# Nanobody design against a DUF3764 domain-containing protein

Target sequence: MAVTFVVNYEVKDFNIWKERFESNSENRDKAGIKATPYREIQDSNKVYVIGQAPSVEILQGMFGNPKFVELMKQAGVISEPNVVLLQNS

Starting nanobody, numbered sequentially along the chain: QVQLVESGGGLVQAGGSLRLSCAASGRTSSILAMGWFRQAPGKERDIVAAINASGDSTYYADSVKGRFTISRDNAKNTVYLQMNSLKPEDTAVYYCNAFAFYTEEGRLYYSWGQGTQVTVSS

In silico complex, binder last:
């Protein structure tokens, strides 16, 4: 069942984060995940990613990657991610 | 709502071995992955090793490959780190971590243990 998600966290440097995000686009495409990055109007280092995954299980597989915490650190993420899963009303 | 308790740290001479354990309790069915991180004085907390919930996928930092082994016992909800050929640079506080997804809340959480000291004397 397809799922919409919102992930937000704070980063050290948005430009570094954005390069890492864009460099991972092929992996997202292979998993069927579509994601668009946003930043807060009042704080450019607060990042939101809004996207869709084909299922919760596929999204969980991405988050359950044993290297996930290291990948977030390398992208400059400095807070724990907040993830909200949404469904059509 | 996952609680983690580490054990097995201590003082060991260079070249020696230790086995760390991390017992998970609470909502353990929500765990997607568990791992070990370490923090030396004045340094950031860095990943050492990680294992997914089924145990069939692992990750090791380059500095520990071939020396450390992560494993899990799902019946006991426990993850182990076997540390062999220890070096003084392995001296750190080792933290167990669990990455859990609570589907009814739509939220991801990190859970951390209290840490266990590993000291490798030269």
């Amino acid at each position: 069942m397809a799922v919409t998600f919102v992930v937000n966290y704070e980063v050290k440097d948005f430009n570094i984060w954005k390069e890492r995000f864009e460099s991972n686009s092929e992996n997202r495409d292979k998993a069927g995940i579509k994601a668009t990055p946003y930043r807060e109007i009042q704080d450019s280092n607060k990042v939101y990613v809004i996207g869709q995954a084909p299922s919760v299980e596929i999204l969980q597989g991405m988050f359950g990657n044993p290297k996930f915490v290291e990948l977030m650190k390398q992208a400059g993420v400095i807070s724990e991610p907040n993830v909200v899963l949404l469904q059509n009303s | 709502q996952v609680q983690l308790v580490e054990s097995g740290g201590g003082l060991v001479q260079a070249g020696g071995s230790l086995r760390l354990s991390c017992a998970a309790s609470g909502r353990t069915s929500s765990i997607l992955a568990m791992g070990w991180f370490r923090q030396a004085p004045g340094k950031e907390r860095d990943i050492v090793a990680a294992i997914n919930a089924s145990g069939d996928s692992t990750y090791y930092a380059d500095s520990v490959k071939g020396r450390f082994t992560i494993s899990r016992d799902n019946a006991k909800n426990t993850v182990y780190l076997q540390m062999n050929s220890l070096k003084p640079e392995d001296t750190a506080v080792y933290y167990c971590n669990a990455f859990a997804f609570y589907t009814e809340e739509g939220r991801l959480y990190y859970s951390w243990g209290q840490g266990t000291q590993v000291t490798v004397s030269s």

All structures and binding effects described here were predicted by a model, and none was measured experimentally.

## The CDR3 and CDR2 faces

The first trial changed Phe99 to Trp and Tyr102 to Leu in the binder's CDR3, and the modelled interface improved. Phe99 had rested against target Phe63 and Phe68, whereas Trp99 lay against Pro66 and Val69 and hydrogen-bonded to the Phe63 backbone. Neither residue at 102 kept a steady contact, so the new bond was the likelier cause, though it was not isolated. Both edits entered the current lead.

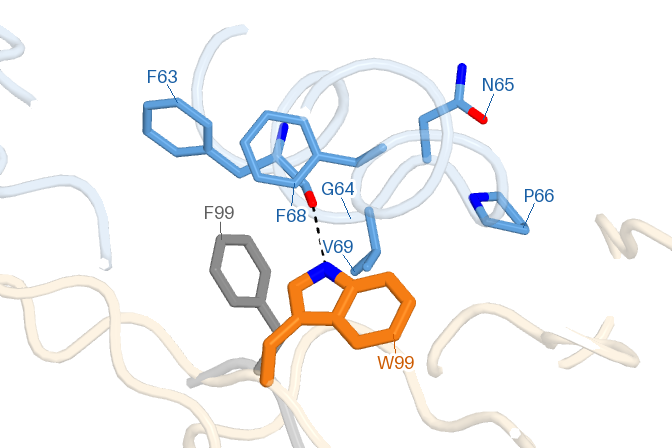
Phe99 to Trp near Phe63, Pro66 and Val69, with the old side chain gray, the new one orange and target residues blue. Dashes in these pictures mark polar contacts in a single prediction; a bond that most other predictions lack is treated as absent in the text.

Asn52 to Val with Tyr59 to Glu, both in CDR2, was predicted to be severely damaging. Both original residues had leaned on target Pro66, and Tyr59 also on Lys67; the variant had no reliable placement. Trading a ring for a carboxylate near target Glu70 may have contributed.

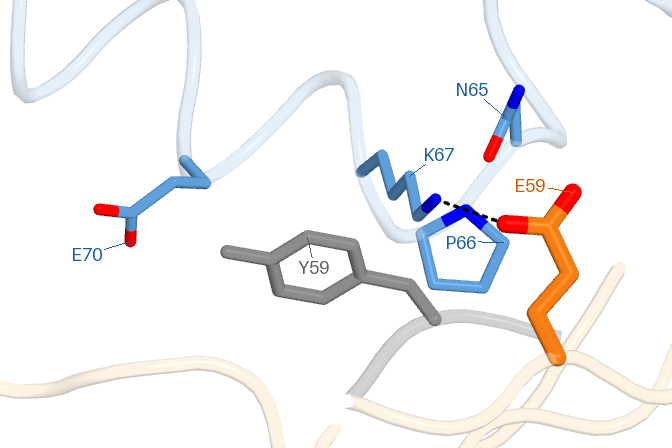
Tyr59 to Glu beside target Pro66, Lys67 and Glu70.

Ser57 to Asp and Tyr110 to Lys left the modelled interface about level, and neither was kept. Asp57 preserved the serine's contact with target Pro66. Lys110 stayed against Glu80 but lost the tyrosine's contact with Pro81, which a favorable charge may have offset.

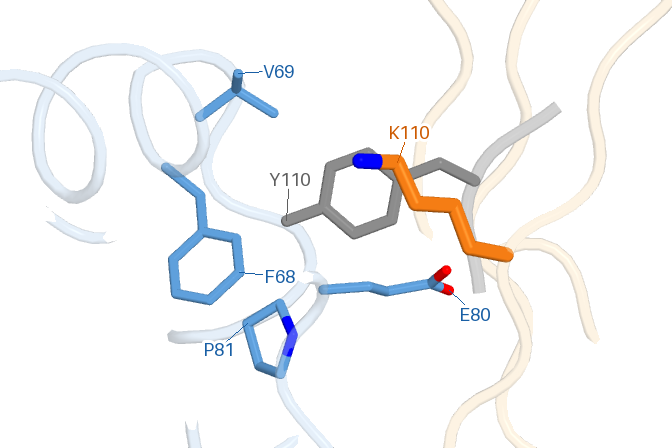
Tyr110 to Lys beside target Glu80 and Pro81.

With Tyr59 to Arg and Tyr109 to His, the modelled interface deteriorated. Arg59 retained target Pro66 and Lys67 and added a salt bridge to Glu70, while His109 hydrogen-bonded to Glu80, where the tyrosine had held no steady contact. However, the binder's framework lost the Phe37 contact with target Val69 and the Asp46 salt bridge to Lys73. Those losses may have outweighed the local gains.

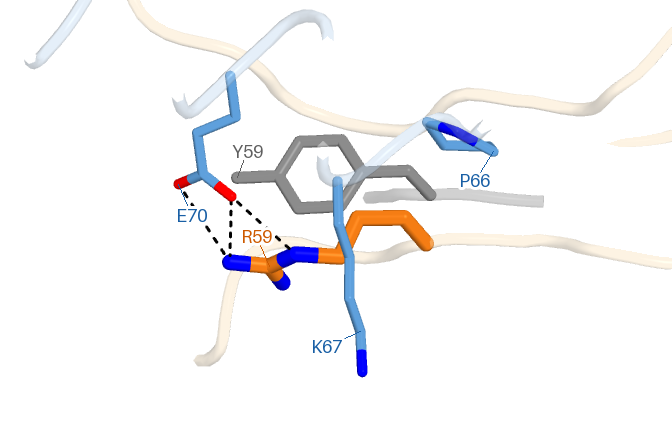
Tyr59 to Arg with target Pro66, Lys67 and Glu70.

## Along CDR3 and the neighboring CDR2

Changing Leu108 to Ala and Tyr110 to Asn caused a steep deterioration in the model. Leu108 had nestled against target Phe63, Phe68 and Pro81, and Tyr110 against Glu80 and Pro81. Shortening both probably stripped too much cover from this largely nonpolar patch, and no dependable binding geometry emerged.

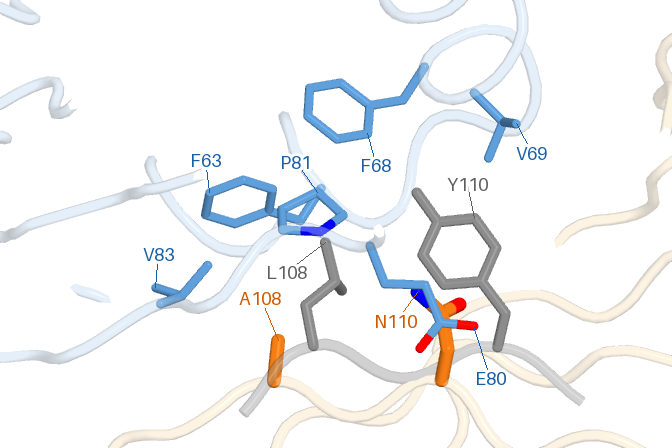
Leu108 to Ala and Tyr110 to Asn near target Phe63, Phe68, Glu80 and Pro81.

Phe101 to Ile together with Thr103 to Asn was predicted to be damaging. The phenyl ring had spanned target Gln60, Val83 and Leu85, but isoleucine reached only Gln60. Asn103 also lost the threonine's faint contact with Val56 and Gln60. Binder Arg107 gained a hydrogen bond to target Asn82, apparently too little to replace the hydrophobic packing.

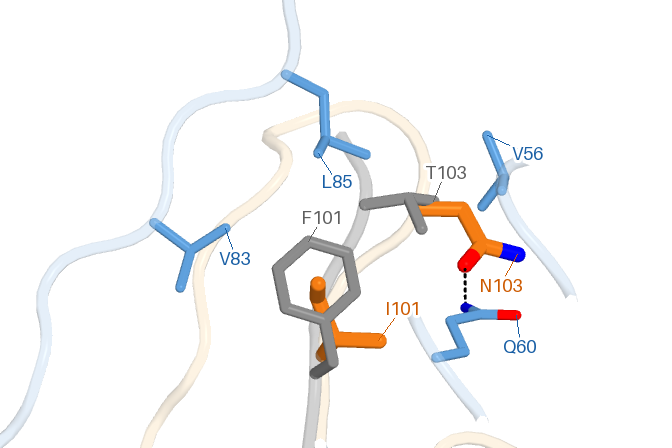
Phe101 to Ile and Thr103 to Asn near target Val56, Gln60, Val83 and Leu85.

The modelled interface deteriorated sharply on changing Ser57 to Pro and Phe101 to Trp. The complex became too uncertain to assign contacts. Proline may have distorted CDR2 beside target Pro66, or the indole may have overfilled the space between Gln60, Val83 and Leu85.

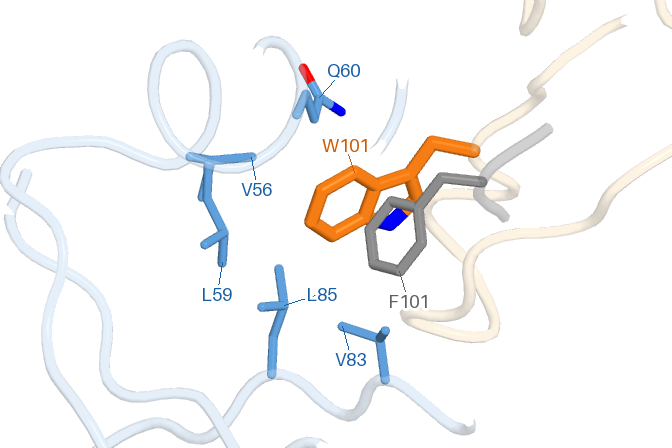
Phe101 to Trp among target Gln60, Val83 and Leu85.

Arg107 to Ala with Tyr109 to Phe proved damaging in the prediction. Arg107 had only grazed target Asn82 and Val83, alanine still brushed Val83, and neither ring at 109 engaged the target steadily. Binder Ile47 even gained a contact with target Val69, so the contacts did not explain the decline.

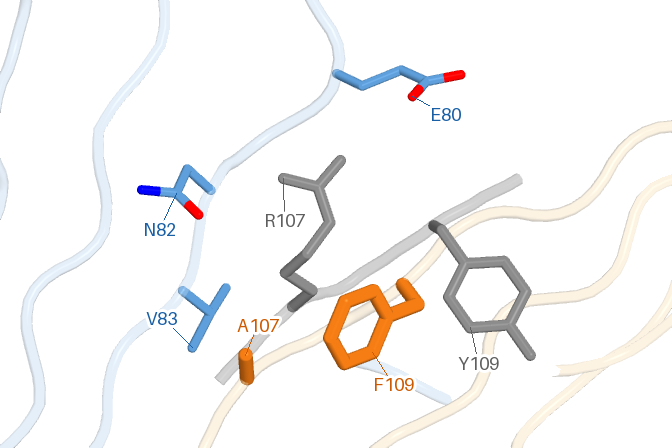
Arg107 to Ala and Tyr109 to Phe near target Glu80, Asn82 and Val83.

Pairing Arg107 to Ala with Tyr110 to Asp was predicted to be highly damaging. This time the binder could not be placed with confidence. Since Ala107 had allowed a defined complex before, suspicion fell on Asp110, which replaced the ring against target Glu80 and Pro81 with a charge likely to repel Glu80.

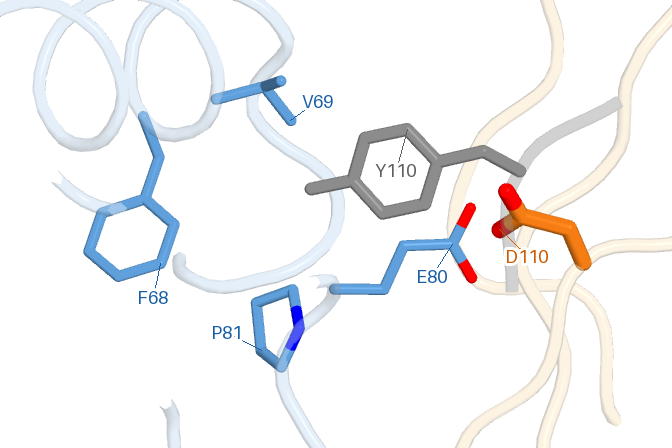
Tyr110 to Asp near target Glu80 and Pro81.

After Ser57 to Trp and Gly106 to Leu, the modelled interface deteriorated badly, leaving no trustworthy arrangement. Ser57 had touched target Pro66, and Gly106 had skimmed the strand at Val83 and Val84. Either site may have lacked room, or CDR3 may have needed glycine's backbone freedom.

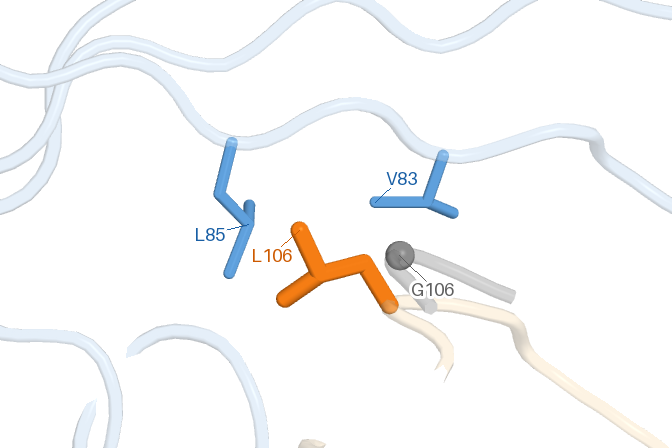
Gly106 to Leu beside target Val83 and Leu85.

## The surface around target Phe63 and Pro66

On its own, Trp99 to Arg was predicted to be strongly advantageous. Arginine gave up the tryptophan's contacts with target Pro66 and Val69, but lay against Phe68 and hydrogen-bonded to the backbone of both Phe63 and Asn65. Its flexible chain and guanidinium donors probably suited the carbonyls at this helix end. Binder Tyr59 and Tyr110 also gained hydrogen bonds, to target Glu70 and the Pro81 backbone respectively. Arg99 joined the current lead.

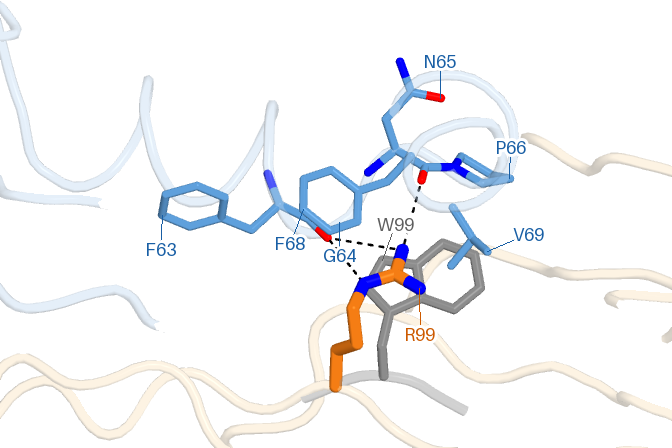
Trp99 to Arg with target Phe63, Asn65 and Phe68.

In CDR1, Leu32 to Gln was predicted to be tolerated, without a clear gain, and leucine stayed. Glutamine kept target Gln60 and Phe63 and lost Gly64, suggesting that the site accepted a polar chain of similar size.

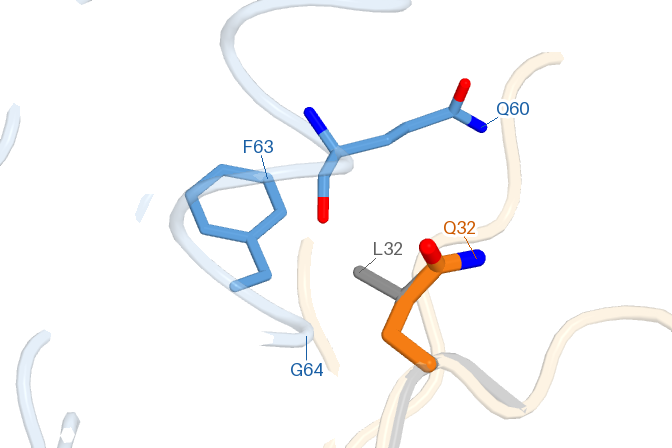
Leu32 to Gln against target Gln60, Phe63 and Gly64.

Thr58 to Val combined with Arg99 to Leu made the modelled interface deteriorate markedly. Position 58 remained in glancing contact with target Pro66. Leu99 touched Phe63 but could not supply arginine's hydrogen bonds, the probable main cost. Binder Leu32 also lost target Phe63, and Tyr59 its bond to Glu70.

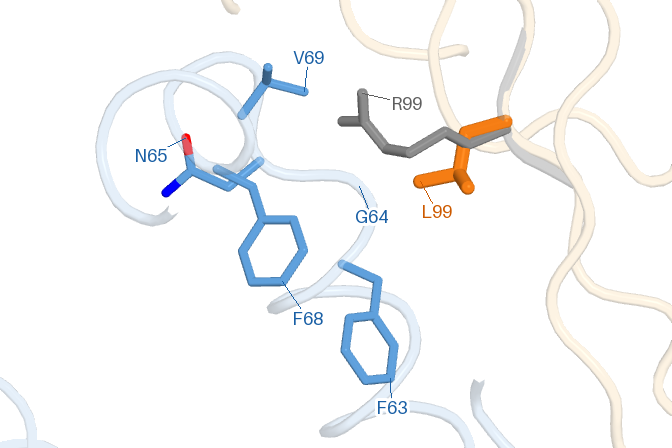
Arg99 to Leu near target Phe63, Asn65 and Phe68.

Leu32 to Pro and Asn52 to Arg were together predicted to be very damaging. Leucine had covered target Gln60, Phe63 and Gly64, and asparagine had touched Pro66, but the variant's position was unresolved. A kinked CDR1 or a crowded Pro66 could each account for that.

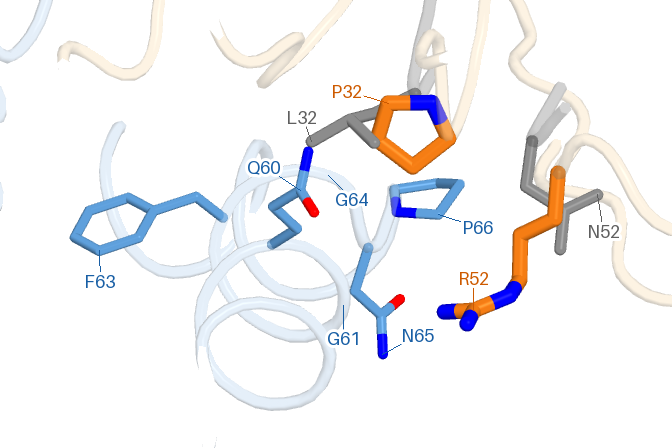
Leu32 to Pro and Asn52 to Arg near target Gln60, Phe63, Gly64 and Pro66.

With Ala33 to Met and Thr103 to Arg, the modelled interface improved. Alanine had reached only target Gly64, while methionine extended to Pro66 and Val69. Where Thr103 had brushed Gln60, arginine hydrogen-bonded to it, lay along Val56 and formed a salt bridge with Glu57. Binder Phe37 and Ile47 shifted from target Val69 to Glu80 and Lys73 respectively. Either edit could have driven the gain, and both passed into the current lead.

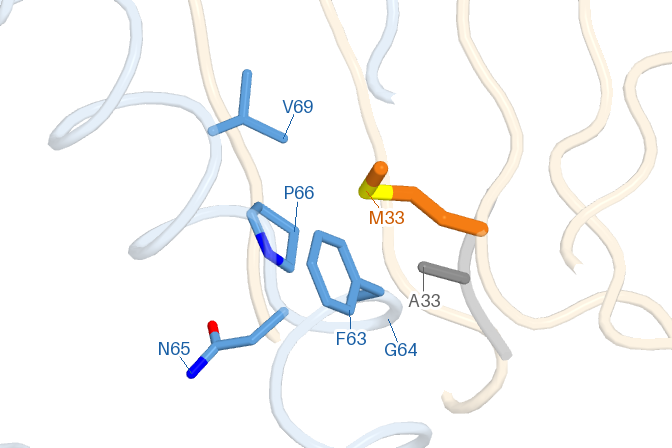
Ala33 to Met over target Gly64, Pro66 and Val69.

Reverting Arg99 to Trp in this setting was predicted to be heavily damaging. Arginine had linked the target's Phe63 backbone to a salt bridge with Glu80; tryptophan made neither interaction and settled against Val69 and Met72. As a lone edit, it reinforced the case for a charged hydrogen-bond donor here.

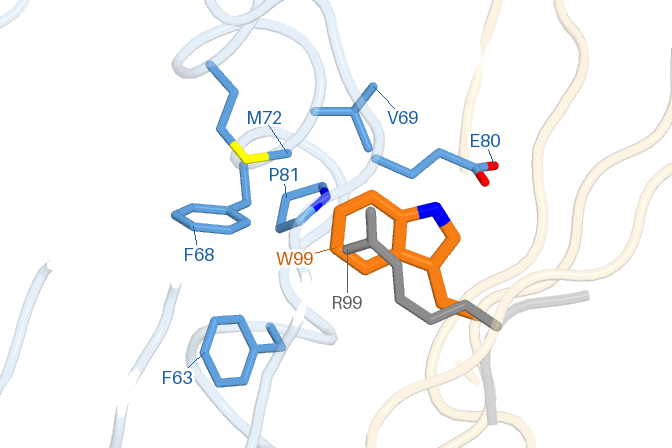
Arg99 to Trp among target Phe63, Val69, Met72 and Glu80.

Met33 to Trp with Thr58 to Ile brought a large deterioration of the modelled interface. Trp33 kept target Gly64 and Pro66 but exchanged Val69 for Asn65, and Ile58 lost the threonine's slight touch on Pro66. Neighboring binder Leu32 came off target Phe63 and Gly64, suggesting that the rigid indole pushed CDR1 away. A new salt bridge from binder Glu44 to target Lys12 did not compensate.

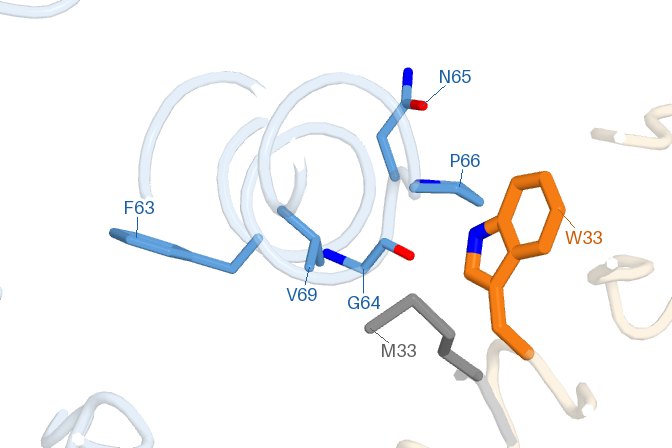
Met33 to Trp near target Gly64, Asn65, Pro66 and Val69.

## The whole interface

The best design carried Ala33 to Met, Phe99 to Arg, Tyr102 to Leu and Thr103 to Arg. Its interface was confidently modelled and predicted to be far better than the starting one.

Final nanobody: QVQLVESGGGLVQAGGSLRLSCAASGRTSSILMMGWFRQAPGKERDIVAAINASGDSTYYADSVKGRFTISRDNAKNTVYLQMNSLKPEDTAVYYCNARAFLREEGRLYYSWGQGTQVTVSS

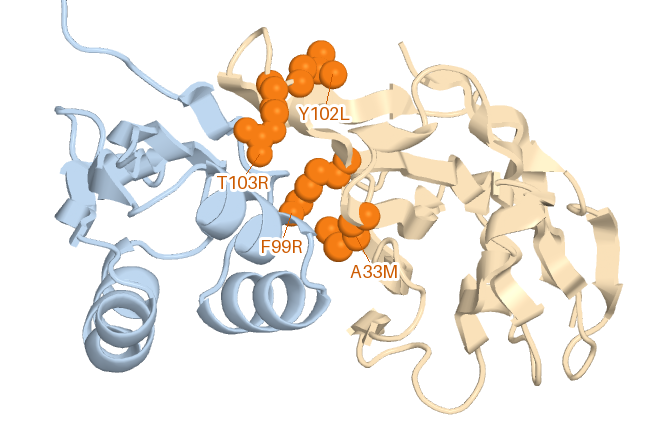
The final complex, with the target pale blue, the binder pale orange and side chains that differ from the start as orange spheres.

The predictions most clearly favor arginine at binder position 99, bonding to the target's Phe63 backbone and Glu80. They also favor, as a pair, flexible Met33 across target Gly64, Pro66 and Val69, and Arg103 beside Glu57 and Gln60.

Around these, the favored binder keeps Phe101 against target Val56, Gln60 and Leu85, Leu108 against Phe63 and Val83, and Tyr59 over Pro66. Gly106 and Leu108 pair their backbones with the target strand at Leu85 and Val83, and framework Asp46 forms a salt bridge with Lys73. Position 32 accepts leucine or glutamine, and 110 tyrosine or apparently lysine.

The predictions argue against a hydrophobic residue in place of Arg99. More tentatively, because these edits came in pairs, they disfavor acids at 59 or 110, shrinking 108, resizing 101, proline at 32 or 57, and bulky side chains at 57 or 106 or tryptophan at 33.